User: The target is a SpoIIAA-like protein from Paracoccaceae.

Target sequence: MPVTYVEDPETKTVEFTVDGHISREDYDKIVEPMQKFIDTHGKIKLVEVVKGFTGFDPTVILPGMFFDMRNIMHISHVAVVSDIAWFSPFIQAASAVSPIQMRSFTLAQIDAARRWAADPEAHQHDGPV

Starting minibinder: GLSEEEVIDELKEYLKSDKEFTKDQVKERLIYVYNIGKKIYDKLSKIAENMEDEKDKKEGYEHLDAKAIDLRYIKIAINAL

Predicted complex (target, then binder):
Amino acid sequence: MPVTYVEDPETKTVEFTVDGHISREDYDKIVEPMQKFIDTHGKIKLVEVVKGFTGFDPTVILPGMFFDMRNIMHISHVAVVSDIAWFSPFIQAASAVSPIQMRSFTLAQIDAARRWAADPEAHQHDGPV
Amino acid sequence: GLSEEEVIDELKEYLKSDKEFTKDQVKERLIYVYNIGKKIYDKLSKIAENMEDEKDKKEGYEHLDAKAIDLRYIKIAINAL
Repeated sequence: MPVTYVEDPETKTVEFTVDGHISREDYDKIVEPMQKFIDTHGKIKLVEVVKGFTGFDPTVILPGMFFDMRNIMHISHVAVVSDIAWFSPFIQAASAVSPIQMRSFTLAQIDAARRWAADPEAHQHDGPV
Repeated sequence: GLSEEEVIDELKEYLKSDKEFTKDQVKERLIYVYNIGKKIYDKLSKIAENMEDEKDKKEGYEHLDAKAIDLRYIKIAINAL
């Protein structure tokens, strides 16, 4: 299965992993429980682990747009964990203009990403931005 | 990609299911997300334009093309509201 989903109610974090092509079914396996988690906790933090990415099924694009529109004010922090080179400049650009605090990490830095997302105030200086 | 009609049809289905936001609130949120996305696009465009390595520059423009498609879909949805 090219996606995984884990949540922690104590830290109000969600971690999901993407590895490969994302079908509509794969997308729904992440977004459906995440929407319930957001509805329960009001504001959450994300760890997005991208081990490999070969694209989305086109049917994901509009549901993704509506999910973002609905939830942009309910996500406070996003850690993107990937060795894909263009994520770093993308995340730097997004963080500069978005209300969401965003940081990029390499796959080797996943533990730092998890610590920052779980308690961002305590770990402001852990790992690269 | 998706046609304008497909985008509008998906927007209509979303509005039927969403009980949290009014139609005007959905439009305001879409404009907000569009403006953020446009700023991201502009920043990435400057980064890609200033790259010296032609392979890196080409990859940057591929990401920009994908972002432009997403922005077009958001704009279609805004205009339909």

All structures and changes in binding here are computed predictions, unconfirmed by measurement.

The first round makes three binder substitutions: p.Arg29Lys and p.Val33Leu in helix 2, and p.Gly60Ala in helix 3. Arg29 hydrogen-bonds to the target backbone at Met69 and Arg70, both Arg29 and Val33 touch target Met69, and Gly60 grazes target Trp86. Would this variant bind better or worse than the start?

Model: Better, by prediction, so it becomes the parent sequence. Lys29 keeps Met69 but loses the hydrogen bonds, Leu33 adds target Asp68, and Ala60 meets target Trp86 and Phe90. Fuller nonpolar packing may help, though no single substitution can be credited.

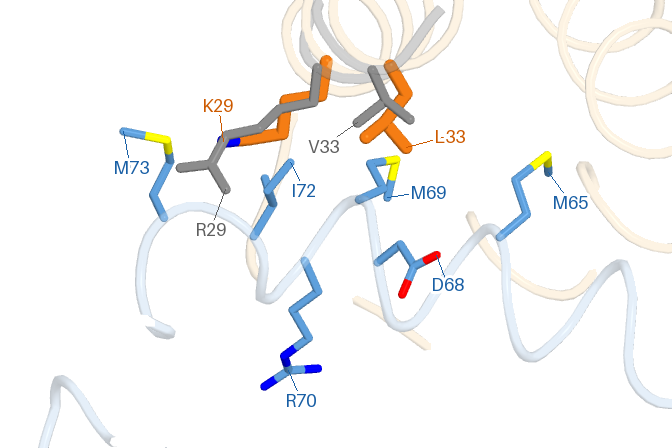
p.Val33Leu and p.Arg29Lys near target Asp68, Met69 and Arg70, with old side chains gray, new ones orange and target residues blue. In every panel, a dashed line is a polar contact in that particular model; some don't hold up in repeat predictions, and the text doesn't count them.

User: In binder helix 2, Ile40 touches target Ala94 and Val97, Leu44 target Phe90, and Ile47 target Pro89 and Phe90. True or false: combining p.Ile40Val, p.Leu44Met and p.Ile47His weakens binding.

Model: True, predicted binding is far weaker. No reliable bound arrangement emerges, so the new contacts are unknown. Together, the substitutions probably disrupt a closely fitted hydrophobic strip.

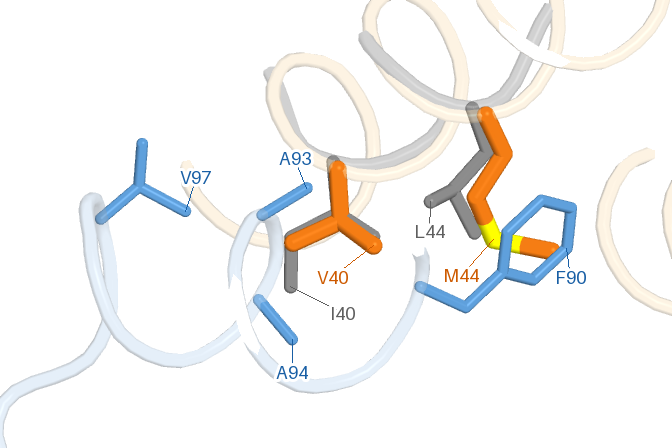
p.Ile40Val and p.Leu44Met overlaid on the parent's pose, near target Phe90, Ala94 and Val97.

User: Binder Tyr32, on the same helix, contacts target Ile72 and Pro99, while Leu44 and Ile47 cover target Phe90. Is binding lower or higher after p.Tyr32Leu, p.Leu44Lys and p.Ile47Lys?

Model: Much lower in the prediction, with no dependable placement on the target. Burying charged lysines against an aromatic patch could be costly, and losing the tyrosine ring may contribute.

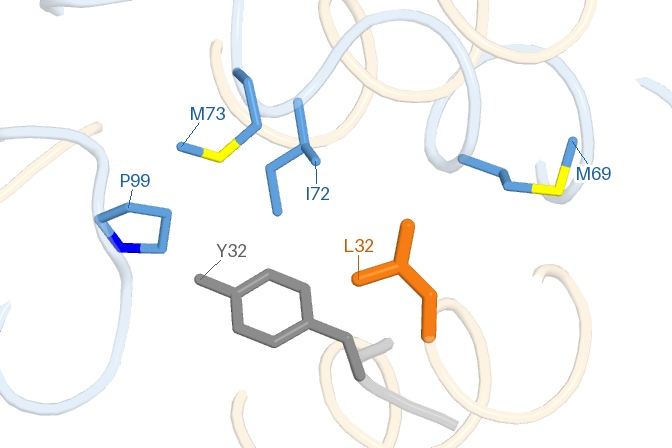
p.Tyr32Leu overlaid on the parent's pose, near target Ile72, Met73 and Pro99.

User: This round combines p.Leu11Tyr, p.Ile40Val and p.Tyr73Ile, one per binder helix. Leu11 touches target Phe66, Ile40 target Ala94 and Val97, and Tyr73 target Ile61 and Leu62. Is binding better, worse or the same?

Model: Worse than the parent sequence, as modelled. Tyr11 keeps Phe66, but Val40 loses Val97, and Ile73 trades both partners for target Met65. The smaller side chains may cover less surface, although the effects cannot be separated.

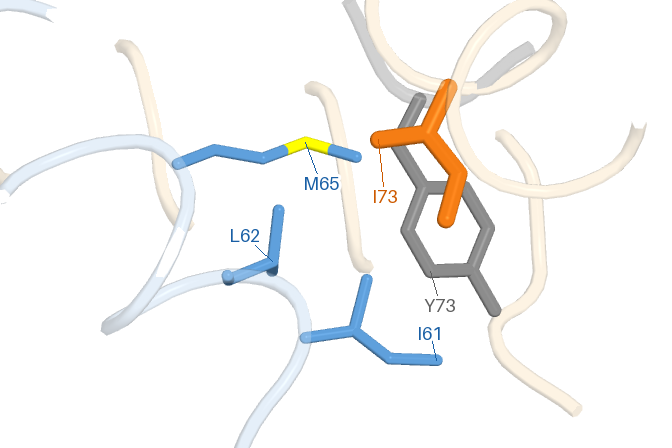
p.Tyr73Ile beside target Ile61, Leu62 and Met65.

User: Binder Glu10 in helix 1 lies against target Leu62. In helix 2, Ile31 has no consistent target contact and Leu44 touches target Phe90. How's binding affected by p.Glu10Tyr, p.Ile31Val and p.Leu44Gln?

Model: Very negatively, according to the prediction, which yields no trustworthy complex. Polar glutamine beside Phe90 is a plausible cause, but this round does not isolate it.

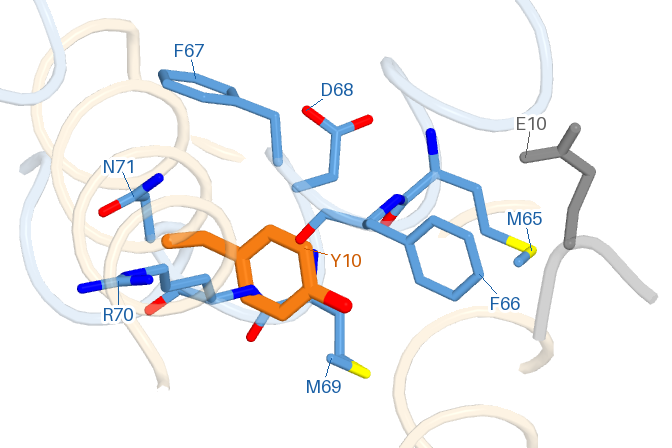
p.Glu10Tyr overlaid on the parent's pose, with target Met65 through Asn71.

User: Binder Ala66 in helix 3 has no regular partner on the target. Would p.Ala66Met bind better or worse than the parent sequence?

Model: Better, as computed, and it joins the parent sequence. Met66 reaches target Phe56, Pro58 and Ile61, and binder Asp70 also gains Ile61. The long, flexible side chain apparently covers a hydrophobic patch that alanine is too short to reach.

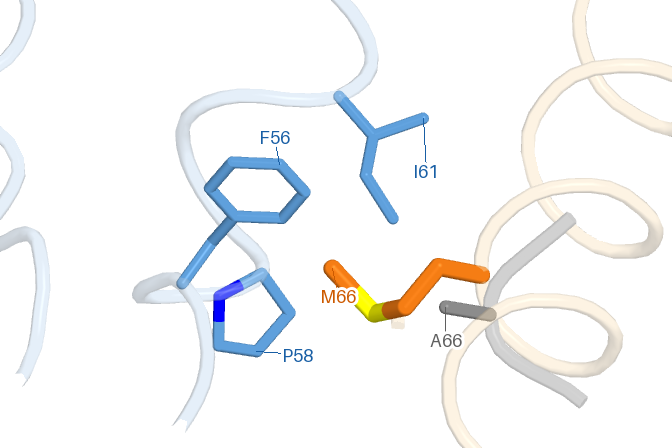
p.Ala66Met beside target Phe56, Pro58 and Ile61.

User: Binder Leu11 in helix 1 rests against target Phe66. True or false: p.Leu11Trp makes a weaker binder.

Model: True, it is predicted to be weaker. Trp11 keeps Phe66 and adds target Met65 and Met69, but binder Leu30 loses Met65. The bulky ring may gain its contacts by disturbing a neighbor's packing.

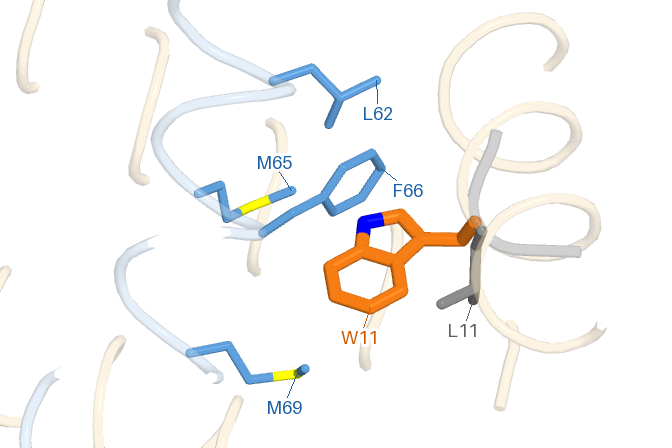
p.Leu11Trp beside target Met65, Phe66 and Met69.

User: Binder Lys43 in helix 2 lies across target Ala93 and Val97. Is binding lower or higher after p.Lys43Trp?

Model: Predicted binding is lower. Trp43 touches target Ala93 and Ala96. Binder Ile40 gains target Phe90, but binder Ile47 and Met51 lose it, and binder Asp56 loses target Trp86. The rigid ring may shift the helix where flexible lysine lets it settle.

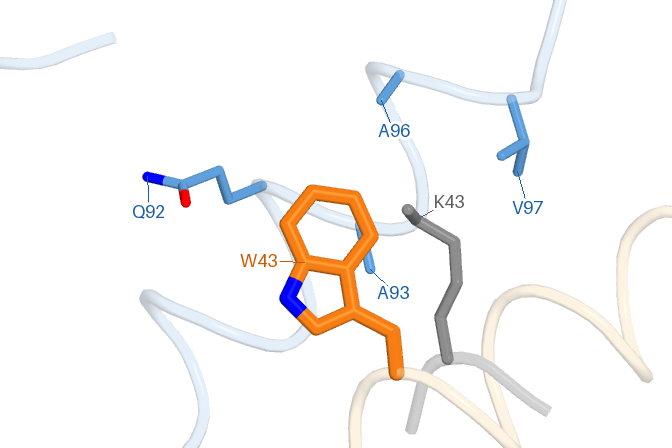
p.Lys43Trp beside target Ala93, Ala96 and Val97.

User: Binder Ile40, a turn earlier, contacts target Ala94 and Val97. Is p.Ile40Lys better, worse or the same for binding?

Model: Far worse in the prediction, and the binding arrangement is too uncertain to read. Those nonpolar residues offer a charge no partner, so burying lysine there is probably unfavorable.

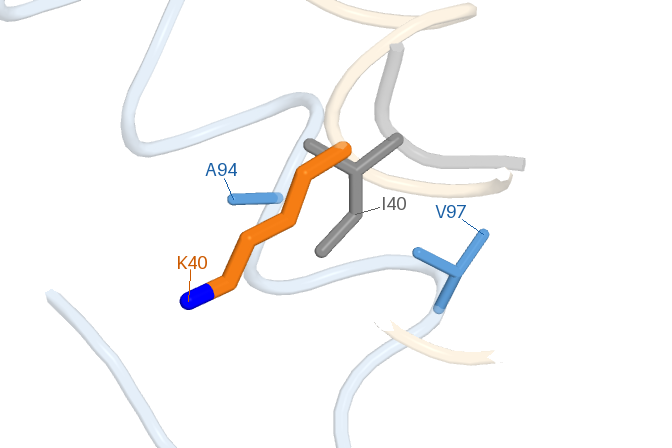
p.Ile40Lys overlaid on the parent's pose, near target Ala94 and Val97.

User: Binder Leu30 in helix 2 touches target Met65 and Met69. How's binding affected by p.Leu30Ile?

Model: Negatively, with a large predicted loss. Ile30 keeps both methionines, yet far away binder Met51 loses target Phe90, and binder Asp56 and Glu59 lose packing and a hydrogen bond, respectively, with target Trp86. Branching nearer the backbone may alter how the helices sit, but other contacts appear too, and the size of the loss remains unexplained.

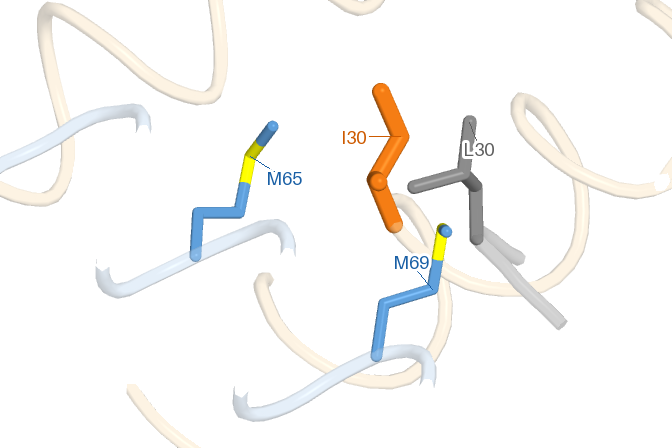
p.Leu30Ile beside target Met65 and Met69.

User: Binder Ala60 in helix 3 sits against target Trp86 and Phe90. Would p.Ala60Trp bind better or worse than the parent sequence?

Model: Far worse, as modelled. Trp60 touches target Trp86 and Pro89, while binder Ile47 loses Pro89 and Phe90, and binder Met51 loses Trp86. The space seems to fit a methyl group, with tryptophan crowding out its neighbors.

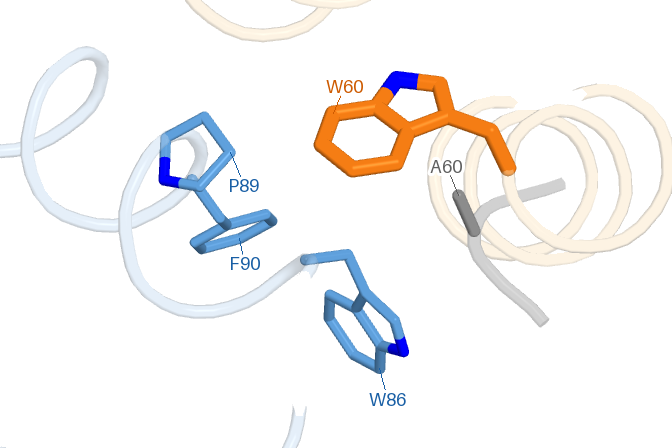
p.Ala60Trp beside target Trp86, Pro89 and Phe90.

User: Binder Met66 in helix 3 contacts target Phe56, Pro58 and Ile61. True or false: p.Met66Leu weakens binding.

Model: False; predicted binding barely shifts, and methionine stays. Leu66 retains only Phe56, while binder Ile36 gains target Pro99. A hydrophobic side chain that reaches Phe56 may supply most of the benefit here.

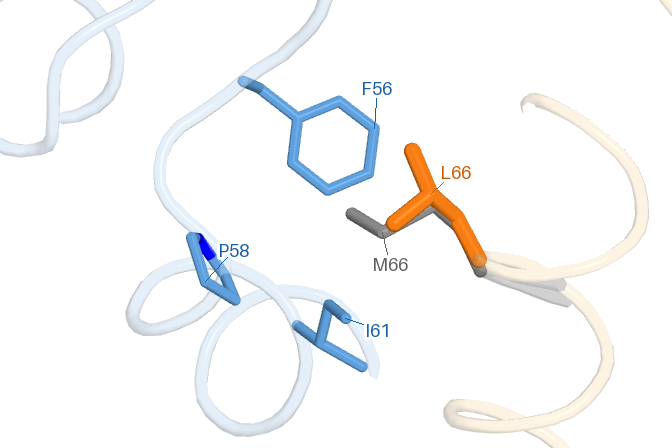
p.Met66Leu beside target Phe56, Pro58 and Ile61.

User: Binder Tyr14 in helix 1 leans on target Phe66 and Met69. Is binding lower or higher after p.Tyr14Leu?

Model: It is expected to be much lower. Leu14 keeps Phe66 but exchanges Met69 for target Leu62 and Pro63. Binder Glu20 loses its salt bridge to target Arg70, while binder Glu10 forms one with target Arg24. This rearrangement suggests that the tyrosine helps hold helix 1 in place.

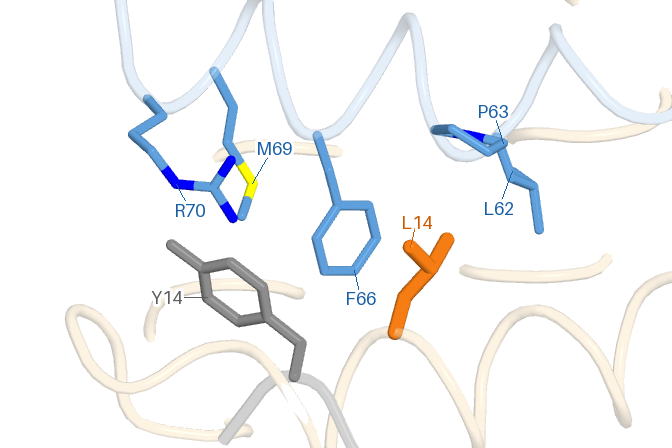
p.Tyr14Leu beside target Leu62, Pro63, Phe66 and Met69.

User: Binder Ile36 in helix 2 only brushes target Ile72, Val97, Ser98 and Pro99. Is p.Ile36Phe better, worse or the same for binding?

Model: Worse, by prediction, even though Phe36 settles against Ile72, Val97 and Ser98. The contacts do not explain this; the ring may be too bulky for a comfortable fit.

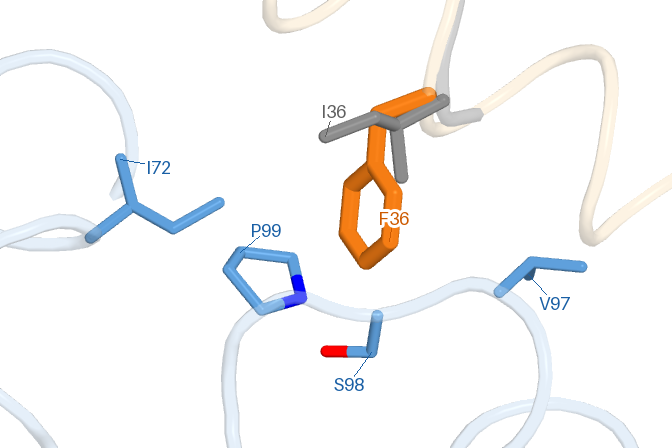
p.Ile36Phe beside target Ile72, Val97, Ser98 and Pro99.

User: Starting from those same light contacts of binder Ile36, how's binding affected by p.Ile36Leu?

Model: It isn't, really, in the prediction, so isoleucine stays. Leu36 engages target Val97, while binder Lys39 loses that residue and binder Met66 loses target Pro58. An aliphatic side chain of equal size seems to be tolerated.

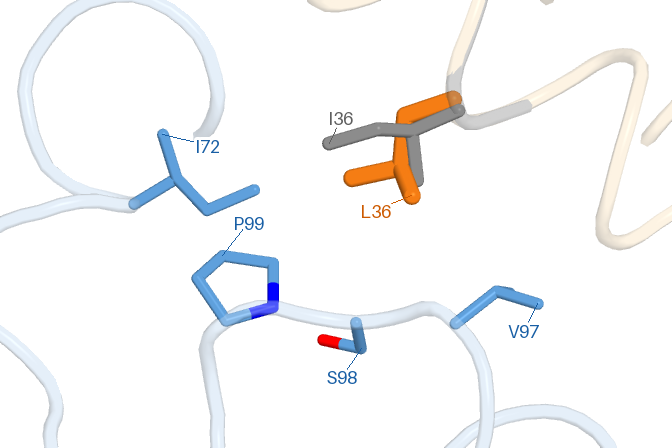
p.Ile36Leu beside target Ile72, Val97, Ser98 and Pro99.

User: This round combines p.Glu10Gly in binder helix 1 with p.Tyr41Phe and p.Leu44Gln in helix 2. Glu10 touches target Leu62, Tyr41 has no stable target contact, and Leu44 touches target Phe90. Would the variant bind better or worse?

Model: Far worse, as computed, with no credible bound structure. Every variant replacing Leu44 shares this result, which suggests that its fit against Phe90 matters. However, it never changes alone, and glycine could also destabilize helix 1.

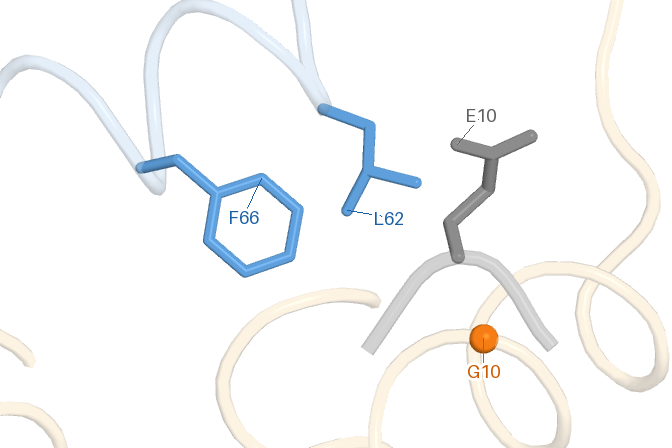
p.Glu10Gly overlaid on the parent's pose, near target Leu62 and Phe66.

User: Binder His63 in helix 3 contacts target Trp86 and Phe90. True or false: p.His63Phe makes a weaker binder.

Model: False, it is predicted to bind more strongly and becomes the parent sequence. Phe63 keeps both partners, and binder Ile36 gains target Pro99. A nonpolar ring probably suits this aromatic patch better than histidine, whose nitrogens are costly to remove from water.

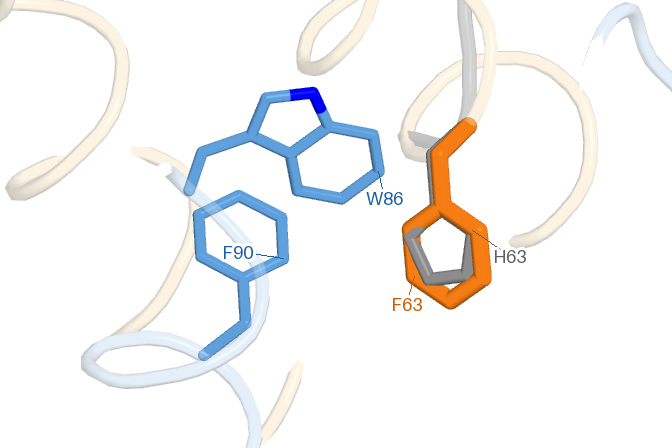
p.His63Phe beside target Trp86 and Phe90.

User: Binder Asp53, in the loop between helices 2 and 3, makes no lasting target contact. Is binding lower or higher after p.Asp53Ser?

Model: Neither; predicted binding is essentially the same, and aspartate stays. Ser53 also lacks a regular partner, so this charge probably matters little to the interface.

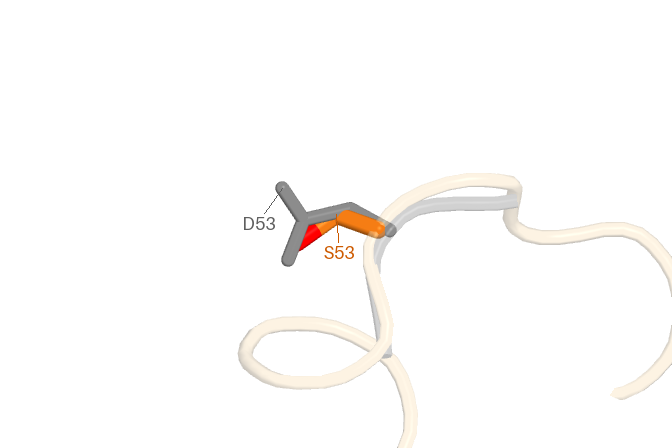
p.Asp53Ser, with no target residue close enough to draw.

User: Binder Asn50, at the end of helix 2, has no persistent target contact. Is p.Asn50Lys better, worse or the same for binding?

Model: About the same, as modelled, so it is not carried forward. Lys50 finds no consistent partner either, and its charge presumably stays in water.

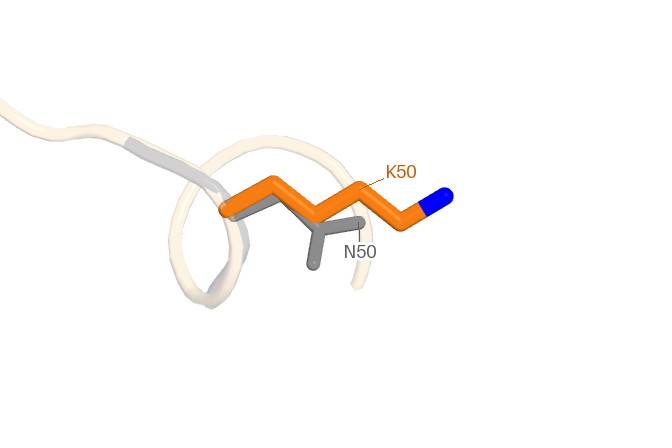
p.Asn50Lys, with no target residue near enough to show.

User: Which design is best overall, and what does this target want from a binder?

Model: The best carries p.Arg29Lys, p.Val33Leu, p.Gly60Ala, p.His63Phe and p.Ala66Met. It is predicted to bind far better than the start, with a confidently modelled interface.

Its sequence is: GLSEEEVIDELKEYLKSDKEFTKDQVKEKLIYLYNIGKKIYDKLSKIAENMEDEKDKKEAYEFLDMKAIDLRYIKIAINAL

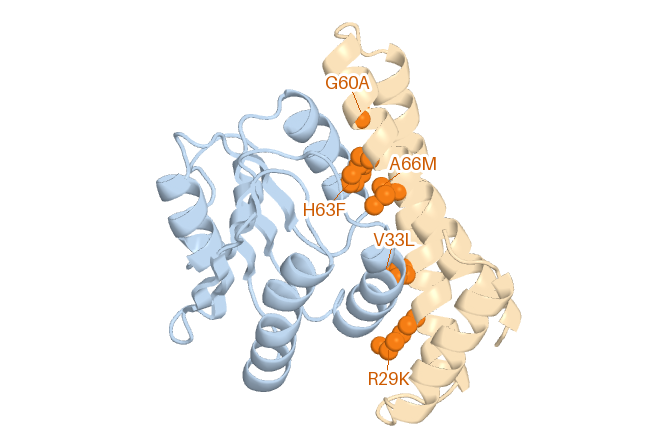
The whole final complex, with the target pale blue, the binder pale orange and side chains that differ from the start as orange spheres.

The predictions favor a broad hydrophobic face with carefully sized side chains. Around target Trp86, Pro89 and Phe90, they favor a small residue at binder position 60, phenylalanine at 63 and, on evidence from combined substitutions only, Leu44 and Ile47. Target Ala94 and Val97 suit nonpolar binder Ile40, and the patch around target Phe56 suits methionine or leucine at binder position 66.

Along target Met65, Phe66 and Met69, the predictions favor keeping binder Leu11, aromatic Tyr14 and specifically leucine at 30. Binder Lys29 and Leu33 pack nearby, while acidic Asp18 and Glu20 pair with target Arg70.

In the binder, they argue against lysine at 40, probably polar residues at 44 and 47, tryptophan at 11, 43 or 60, and phenylalanine at 36. Added bulk appears useful where it reaches uncovered hydrophobic surface, and is best avoided where neighboring side chains already fill the space.